# Nanobody design review: a Paenibacillus N-acetyltransferase

Target sequence: MFISLQDRLEDPIVQELIEYATLPEQEYVLAALKEYKEQDAMTLYGFEDEEQLVALIGIEKQNQEVQIKHLAVLPENRLKGYGRGIISEMISSVKPEVVTAETDEEAVDFYRNIGFIVYSLGEKYPGVERFRCVFEIEEEE

Starting nanobody sequence: QVQLVETGGGLVQPGGSLRLSCTASGFTFDTSDMTWYRQAPGKQRELVAVIRSGGINSNYTDSVRGRFTISRDNTKNMVYLQMNSLKPEDTAVYYCNVPRSSSWGQGTQVTVSS

Predicted starting complex, target first:
Amino acid sequence: MFISLQDRLEDPIVQELIEYATLPEQEYVLAALKEYKEQDAMTLYGFEDEEQLVALIGIEKQNQEVQIKHLAVLPENRLKGYGRGIISEMISSVKPEVVTAETDEEAVDFYRNIGFIVYSLGEKYPGVERFRCVFEIEEEE
Amino acid sequence: QVQLVETGGGLVQPGGSLRLSCTASGFTFDTSDMTWYRQAPGKQRELVAVIRSGGINSNYTDSVRGRFTISRDNTKNMVYLQMNSLKPEDTAVYYCNVPRSSSWGQGTQVTVSS
């Protein structure tokens, strides 16, 4: 079940989950949660499976564009499609025209495999390359 | 139990590059997040980078973002740290680990000096 986590930002399970999308230290976790608490454009969503919160996605929405800021799945639930699934649920709920993410060489295939178009942002040093991933929701006509 | 062996350190000049390797055993590598830490003389060990299982996330501290790349090879139970544009302040012993583990390897020394 896809749900908002905006009234649960202090819950221990939410703090645990977002840690998997930050540096794994409390100062980074609290800083990320503060952004969702204080910035109207940022919303944290979760996915519950059998009444257990197993994944989260944090987004920043401006007009009809959503940027994925955080994406995390509990360790025991990874590689089971929850990452793809929560993005799909977010799209169905928020109904954006465009979804973007910025990522690195290690994670870019995840986005490519679920249908994002991948653009290189350049390589500042050998072996250090960033990518912009774009998914456009097509209008039906 | 948990065993971590770091290699690939050395002496390099500022602006140089090194690739660190970590061989891990004693736990289920494929489902574990992996981290690199570093410790300079007289300082506390600090987080450098993390790579998550499942290929969704990698995160870096601000001081290394854009210069370092963490990667993994699940078929070899290895994690890597590609280090570019090295600076004297990157001088440290580098360690790999899982988050919240109390078991540490010996680390590998990186010295950036002209």

The target is an N-acetyltransferase from Paenibacillus, possibly a single domain of it, and the binder is a 114-residue nanobody (VHH). Numbering is sequential along each chain and follows no antibody scheme. All structures and effects described here come from computation, not from experiment.

The site includes the target's E19 to E25 stretch, which runs from a helix into a loop and offers both backbone hydrogen-bonding groups and the nonpolar L23 and P24. The target also presents hydrophobic L71 and F110, basic R78, acidic D104 and E106, and a loop around Y125.

The starting nanobody meets this surface largely through CDR2. Its R52, N57 and N59 hydrogen-bond to target backbone, I56 rests against the L71 and F110 pair, and S53 and S58 hydrogen-bond to target R78 and D104, respectively. Binder D33 in CDR1 forms a salt bridge with target R78, and binder R100 in CDR3 forms one with target E19. Framework residues add contacts around target L23, E106 and Y125.

## 1. D33→Y and N59→S

The mutant with D33→Y and N59→S is a poorer predicted binder than the starting design, which stays the running best. Binder D33 originally pairs with target R78, while binder N59 hydrogen-bonds to the backbone of target A21 and lies against T22 and L23. Tyrosine lacks the charge and serine has less reach, so either swap could be costly. The mutant cannot be placed reliably, leaving its contacts unknown.

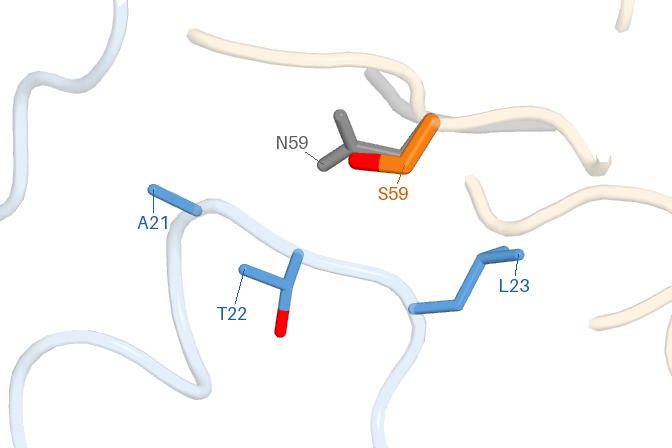
Binder N59→S beside target A21, T22 and L23, with the old side chain gray, the new one orange and target residues blue. Throughout, dashed lines are the polar contacts of just the one model drawn; some don't hold up in repeat predictions, and the text doesn't count them.

## 2. R52→L and G54→W

With R52→L and G54→W, predicted affinity is far lower, and both swaps are dropped. In the running best, binder R52 hydrogen-bonds to the backbone of target E19, Y20 and T22, and binder G54 just grazes target L79. A leucine side chain cannot donate those bonds, and tryptophan may crowd the CDR2 loop. No trustworthy pose emerges to test either idea.

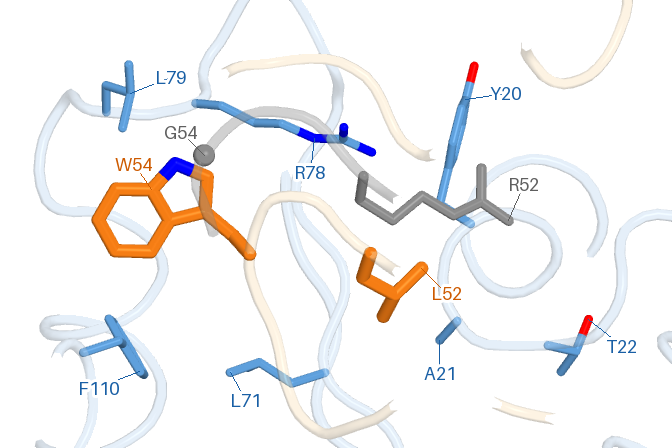
Binder R52→L and G54→W with nearby target residues, including Y20, T22, R78 and L79.

## 3. R52→E and S53→K

Combining R52→E with S53→K makes the nanobody far less likely to bind, by the model, so the running best stands. Glutamate cannot replace binder R52 as a donor to target backbone. Lysine brings a positive charge to where binder S53 hydrogen-bonds to target R78, which may repel it. Although binder R52 sits near that same arginine, any relief from reversing its charge is not enough to carry this pair. The mutant's placement is uncertain.

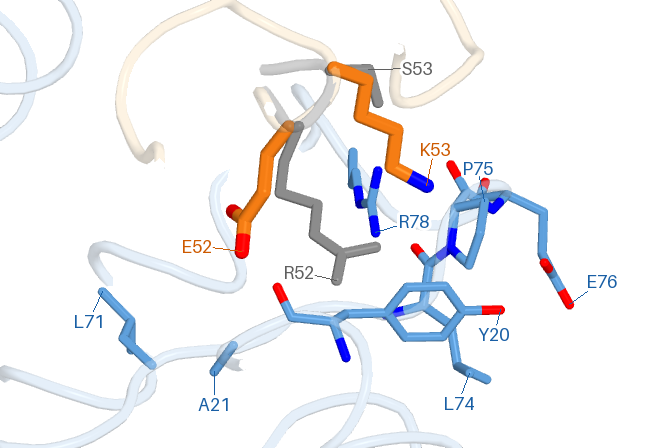
Binder R52→E and S53→K laid onto the earlier pose, near target Y20, A21, E76 and R78.

## 4. S53→T and N57→R

S53→T together with N57→R gives a poorer predicted binder, which is set aside. Threonine keeps the hydroxyl that binder S53 offers target R78, though it adds a methyl group. Arginine is much longer than binder N57 and may be unable to repeat its hydrogen bonds to the backbone of target Y20 and L71. With no dependable structure for the mutant, the blame cannot be divided.

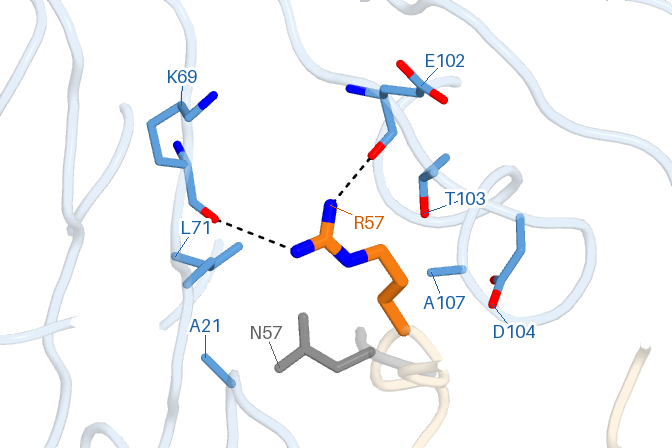
Binder N57→R among target residues that include A21, L71, E102 and D104.

## 5. V50→L and R52→W

Predicted affinity is far lower for V50→L with R52→W, and neither is kept. Binder V50 nestles against target L23 and P24, where leucine may be too large. Tryptophan could in principle lie against target Y20 as binder R52 does, but it lacks arginine's spread of hydrogen-bond donors. The model does not settle on a bound arrangement, so these remain chemical guesses.

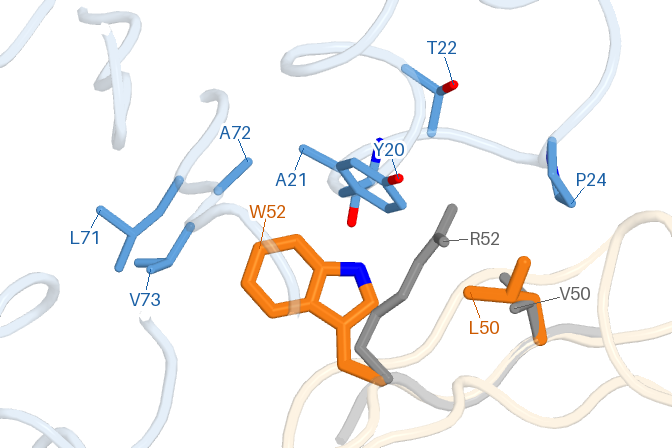
Binder V50→L and R52→W superimposed on the earlier pose, beside target Y20, T22, P24 and L71.

## 6. D33→S and G55→S

The D33→S and G55→S mutant is a far poorer predicted binder and is discarded. Serine at binder position 33 cannot keep the salt bridge to target R78. Binder G55 only brushes target E106, A107 and F110, but a side chain there could restrict the loop's shape. The new contacts cannot be read with confidence. Both mutants that remove D33 lose ground, which hints that its charge matters.

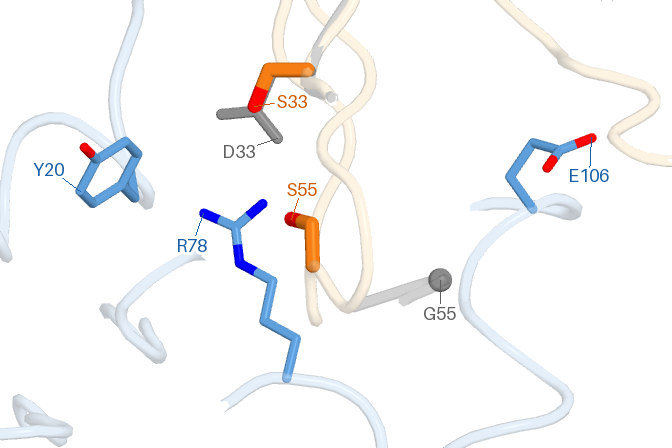
Binder D33→S and G55→S laid onto the earlier pose, with target Y20, R78 and E106.

## 7. G55→S and S58→T

G55→S paired with S58→T yields a better predicted binder, and this mutant becomes the running best. Binder T58 keeps serine's hydrogen bond to target D104 and adds packing against E106, plausibly through its extra methyl group. Binder S55 gives up glycine's faint contacts and makes no steady ones of its own.

Nearby, binder S53 gains a backbone hydrogen bond with target R78, and binder N57 now leans on target A21. The contacts make T58 the likelier contributor, but this mutant does not separate the swaps. Since S55 is tolerated here, suspicion for the loss in mutant 6 falls more on D33→S.

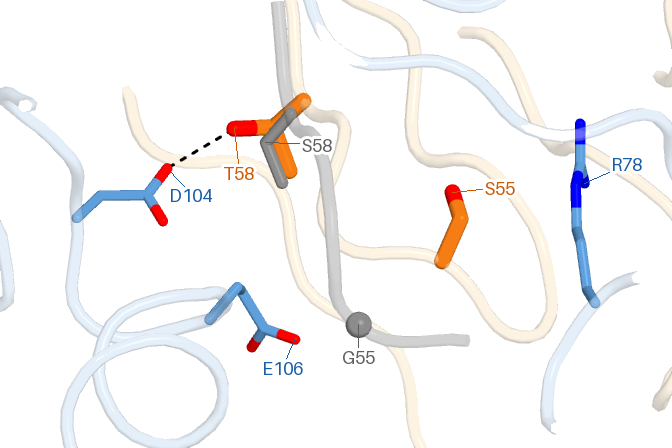
Binder G55→S and S58→T next to target R78, D104 and E106.

## 8. I56→L and N57→D

Adding I56→L and N57→D leaves the nanobody far less likely to bind, by the model, than the new running best, and both are dropped. Binder I56 fits against target L71 and F110, and leucine branches differently despite its equal size. Aspartate lacks the amide donor with which binder N57 probably bonds to the backbone of target Y20 and L71. Either change could matter, and no reliable pose is available to tell them apart.

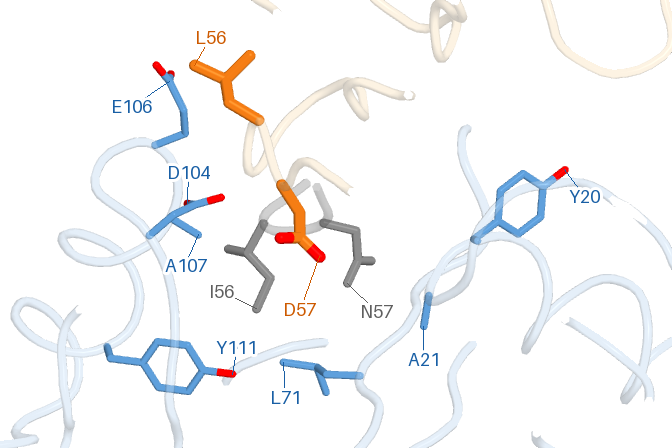
Binder I56→L and N57→D with target residues including Y20, A21, L71 and Y111.

## 9. T31→S

T31→S alone leaves predicted affinity about the same, so the running best keeps threonine. Neither side chain at this CDR1 position holds a steady contact with the target, which fits the lack of effect from removing a methyl group.

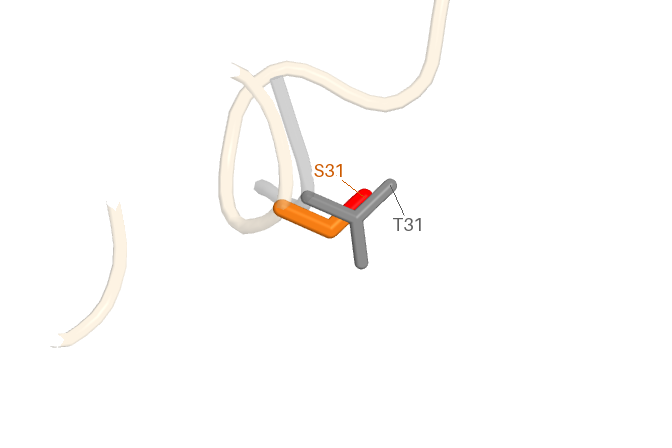
Binder T31→S, with no target residue close enough to draw.

## 10. R52→Q

The single swap R52→Q produces a far poorer predicted binder and is rejected. In the running best, binder R52 hydrogen-bonds to the backbone of target E19 and T22 while lying against Y20. Glutamine still touches target Y20, bonds to its backbone and also contacts R78, but loses the bonds to E19 and T22. Binder R67 picks up a contact with target Y125, without rescuing the mutant.

This result isolates position 52. Backbone carbonyls at the end of a helix are good partners for a positively charged donor, and the shorter, neutral glutamine appears unable to serve them as arginine does.

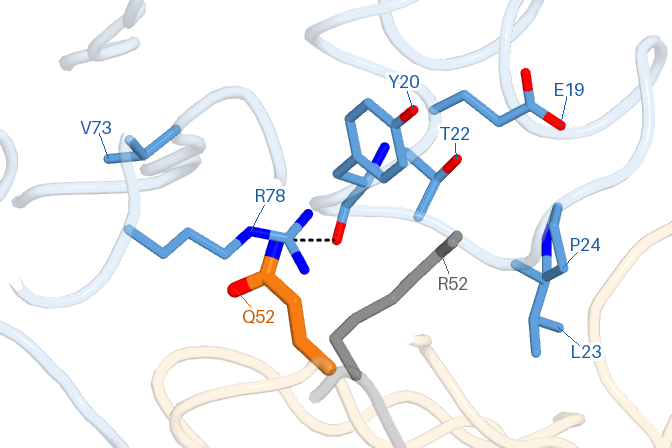
Binder R52→Q among target residues including E19, Y20, T22 and R78.

## 11. I56→S and N57→D

For I56→S with N57→D, predicted affinity is far lower, and the running best is unchanged. Serine removes most of the nonpolar surface that binder I56 presents to target L71 and F110. Aspartate again puts a negative charge where binder N57 bonds to target backbone. The bound geometry is unresolved. N57→D is shared with mutant 8 and could explain both losses, but position 56 changes each time too.

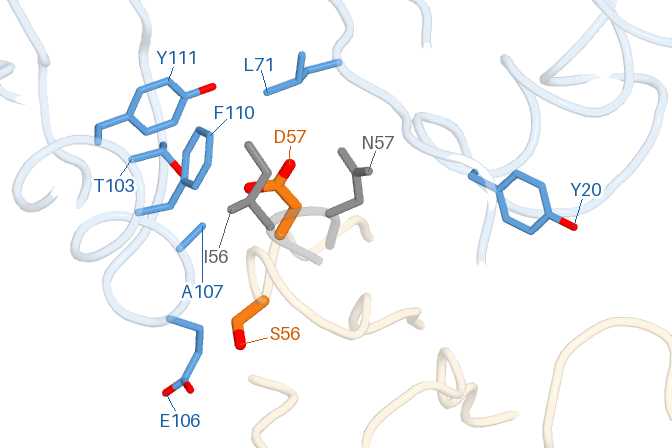
Binder I56→S and N57→D near target Y20, L71, F110 and Y111.

## 12. D30→E

The D30→E mutant is about as likely to bind as the running best, by the model, and is not adopted. The swap lengthens a CDR1 side chain while keeping its charge. Neither version engages the target consistently, so there seems to be little to gain or lose.

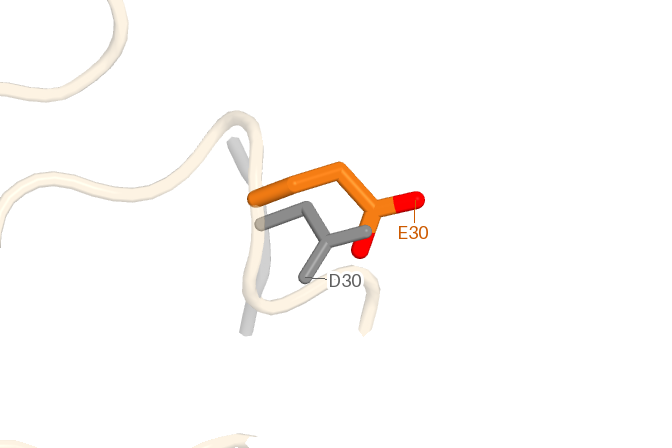
Binder D30→E, with no target residue within drawing range.

## 13. R52→V and N57→I

R52→V and N57→I together make a far poorer predicted binder, and neither goes forward. Binder R52 bonds to the backbone of target E19 and T22, and binder N57 to that of target Y20 and L71. Branched hydrocarbon side chains can make none of these bonds and might bury polar groups without partners. That is an inference, as the model finds no convincing placement.

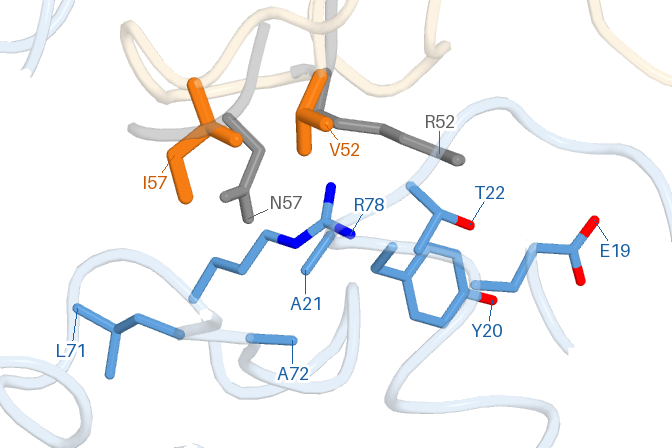
Binder R52→V and N57→I overlaid on the earlier pose, beside target E19, Y20, T22 and L71.

## 14. T31→S and S55→G

Predicted affinity is higher with T31→S and S55→G, and both enter the running best. Binder position 31 still has no steady target contact, while the restored G55 again skims target E106, A107 and F110.

Because T31→S alone makes little difference in mutant 9, the return to glycine is the likely cause. Such light contacts hardly explain the gain, so glycine may simply suit the turn or the limited space better. This also suggests that T58 is behind the improvement in mutant 7.

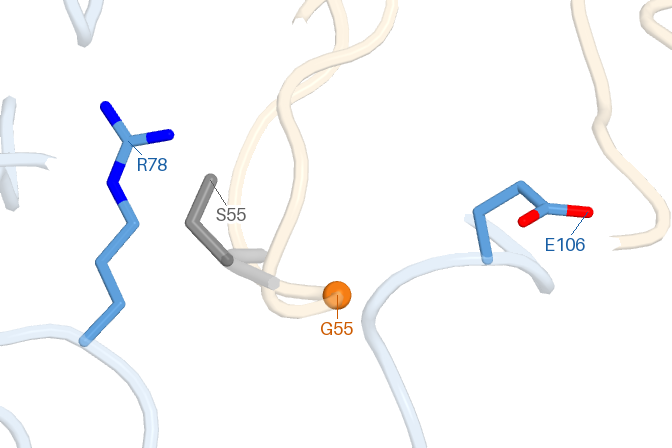
Binder S55→G with target R78 and E106.

## 15. I56→L and T58→D

With I56→L and T58→D, the nanobody is far less likely to bind, by the model, and the swaps are discarded. The pose shifts: binder L56 meets target I68 and Y111 in place of L71 and F110. Binder D58 loses threonine's contacts with target D104 and E106 and only grazes L23. Repulsion from those two acids is a plausible cause, although leucine may contribute.

Binder N57 also loses its bond to target L71, and binder N59 its bond to target A21 and its packing on T22. New contacts from binder Y37, R65 and T69 to target E25, Y125 and P126, respectively, do not compensate.

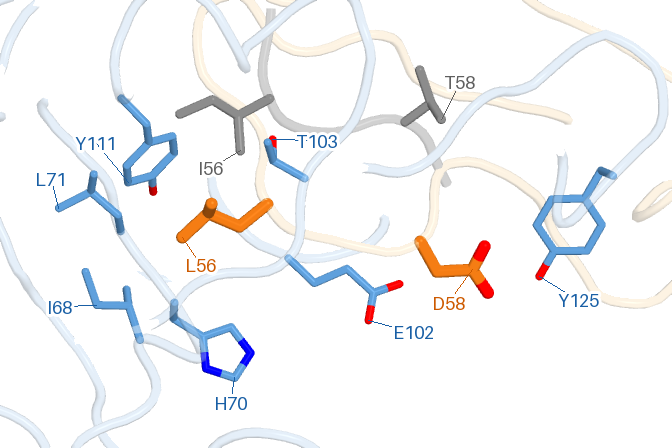
Binder I56→L and T58→D, with the old binder laid onto the new pose, near target I68, L71, Y111 and Y125.

## 16. G54→L and I56→K

The mutant carrying G54→L and I56→K has far lower predicted affinity, so the running best holds. Lysine brings a charge to where binder I56 meets the hydrophobic target L71 and F110. Leucine adds bulk where binder G54 only just reaches target L79, and may strain the loop. The mutant's pose is too uncertain to show which matters more.

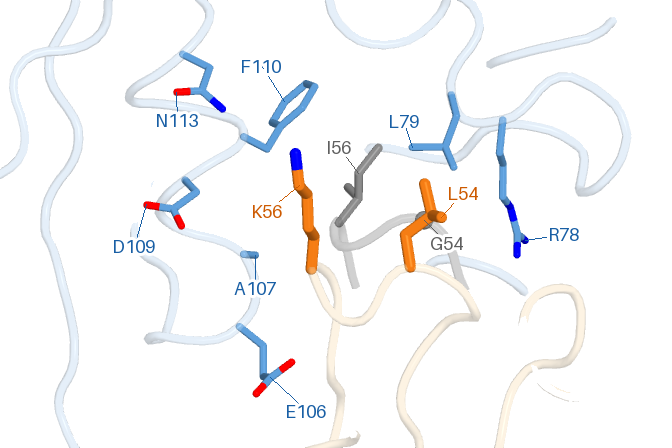
Binder G54→L and I56→K placed on the earlier pose, near target R78, L79, E106 and F110.

## 17. P99→V

P99→V gives a better predicted binder and is carried into the running best. Both proline and valine at this CDR3 position sit against target P24, so the contacts do not explain the gain. Valine may fit that surface more closely, or free the loop from the backbone constraint of proline.

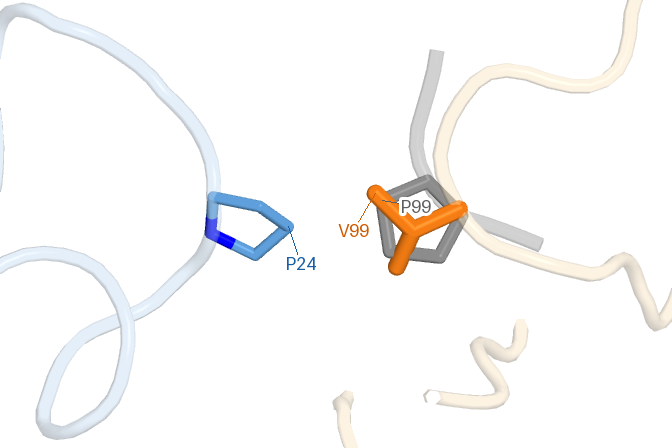
Binder P99→V beside target P24.

## The final design

The best design overall is mutant 17, a far better predicted binder than the start, with a confidently modelled interface. It carries T31→S, S58→T and P99→V, with position 55 back at its original glycine.

Final nanobody sequence: QVQLVETGGGLVQPGGSLRLSCTASGFTFDSSDMTWYRQAPGKQRELVAVIRSGGINTNYTDSVRGRFTISRDNTKNMVYLQMNSLKPEDTAVYYCNVVRSSSWGQGTQVTVSS

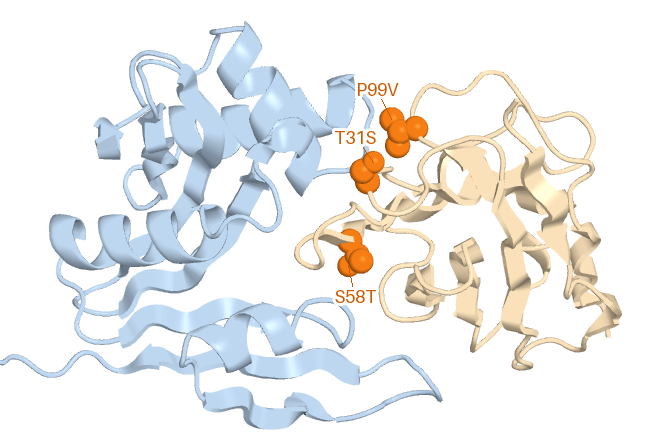
The whole final complex, with the target pale blue, the binder pale orange and the side chains that differ from the start as orange spheres.

## What this target wants from a binder

The predictions favor a CDR2 that hydrogen-bonds to exposed target backbone. The clearest case is binder R52, which reaches target E19 and T22: every mutant that replaces it is a far poorer predicted binder, including the lone swap to glutamine. Asparagine at binder positions 57 and 59 also looks worth keeping, as do isoleucine at 56 against target L71 and F110, and an acid at 33 and a small hydroxyl at 53 facing target R78. The evidence for these comes only from paired swaps.

The predicted gains come from modest changes. Threonine is favored at binder position 58, where it bonds to target D104 and lies against E106, and valine at 99, beside target P24. Glycine appears preferable at binder position 55 and is the safest choice at 54. Binder L47, V50 and T61 cover the patch around target L23, I51 and S71 meet target E106, and T69, N84 and S85 hold the target's Y125 loop, though none of these is tested alone. Binder positions 30 and 31 tolerate conservative swaps.

The predictions argue against removing the donors at binder positions 52 and 57. Less directly, they also disfavor bulk at 54, polar or charged side chains at 56, and acids at 57 or 58.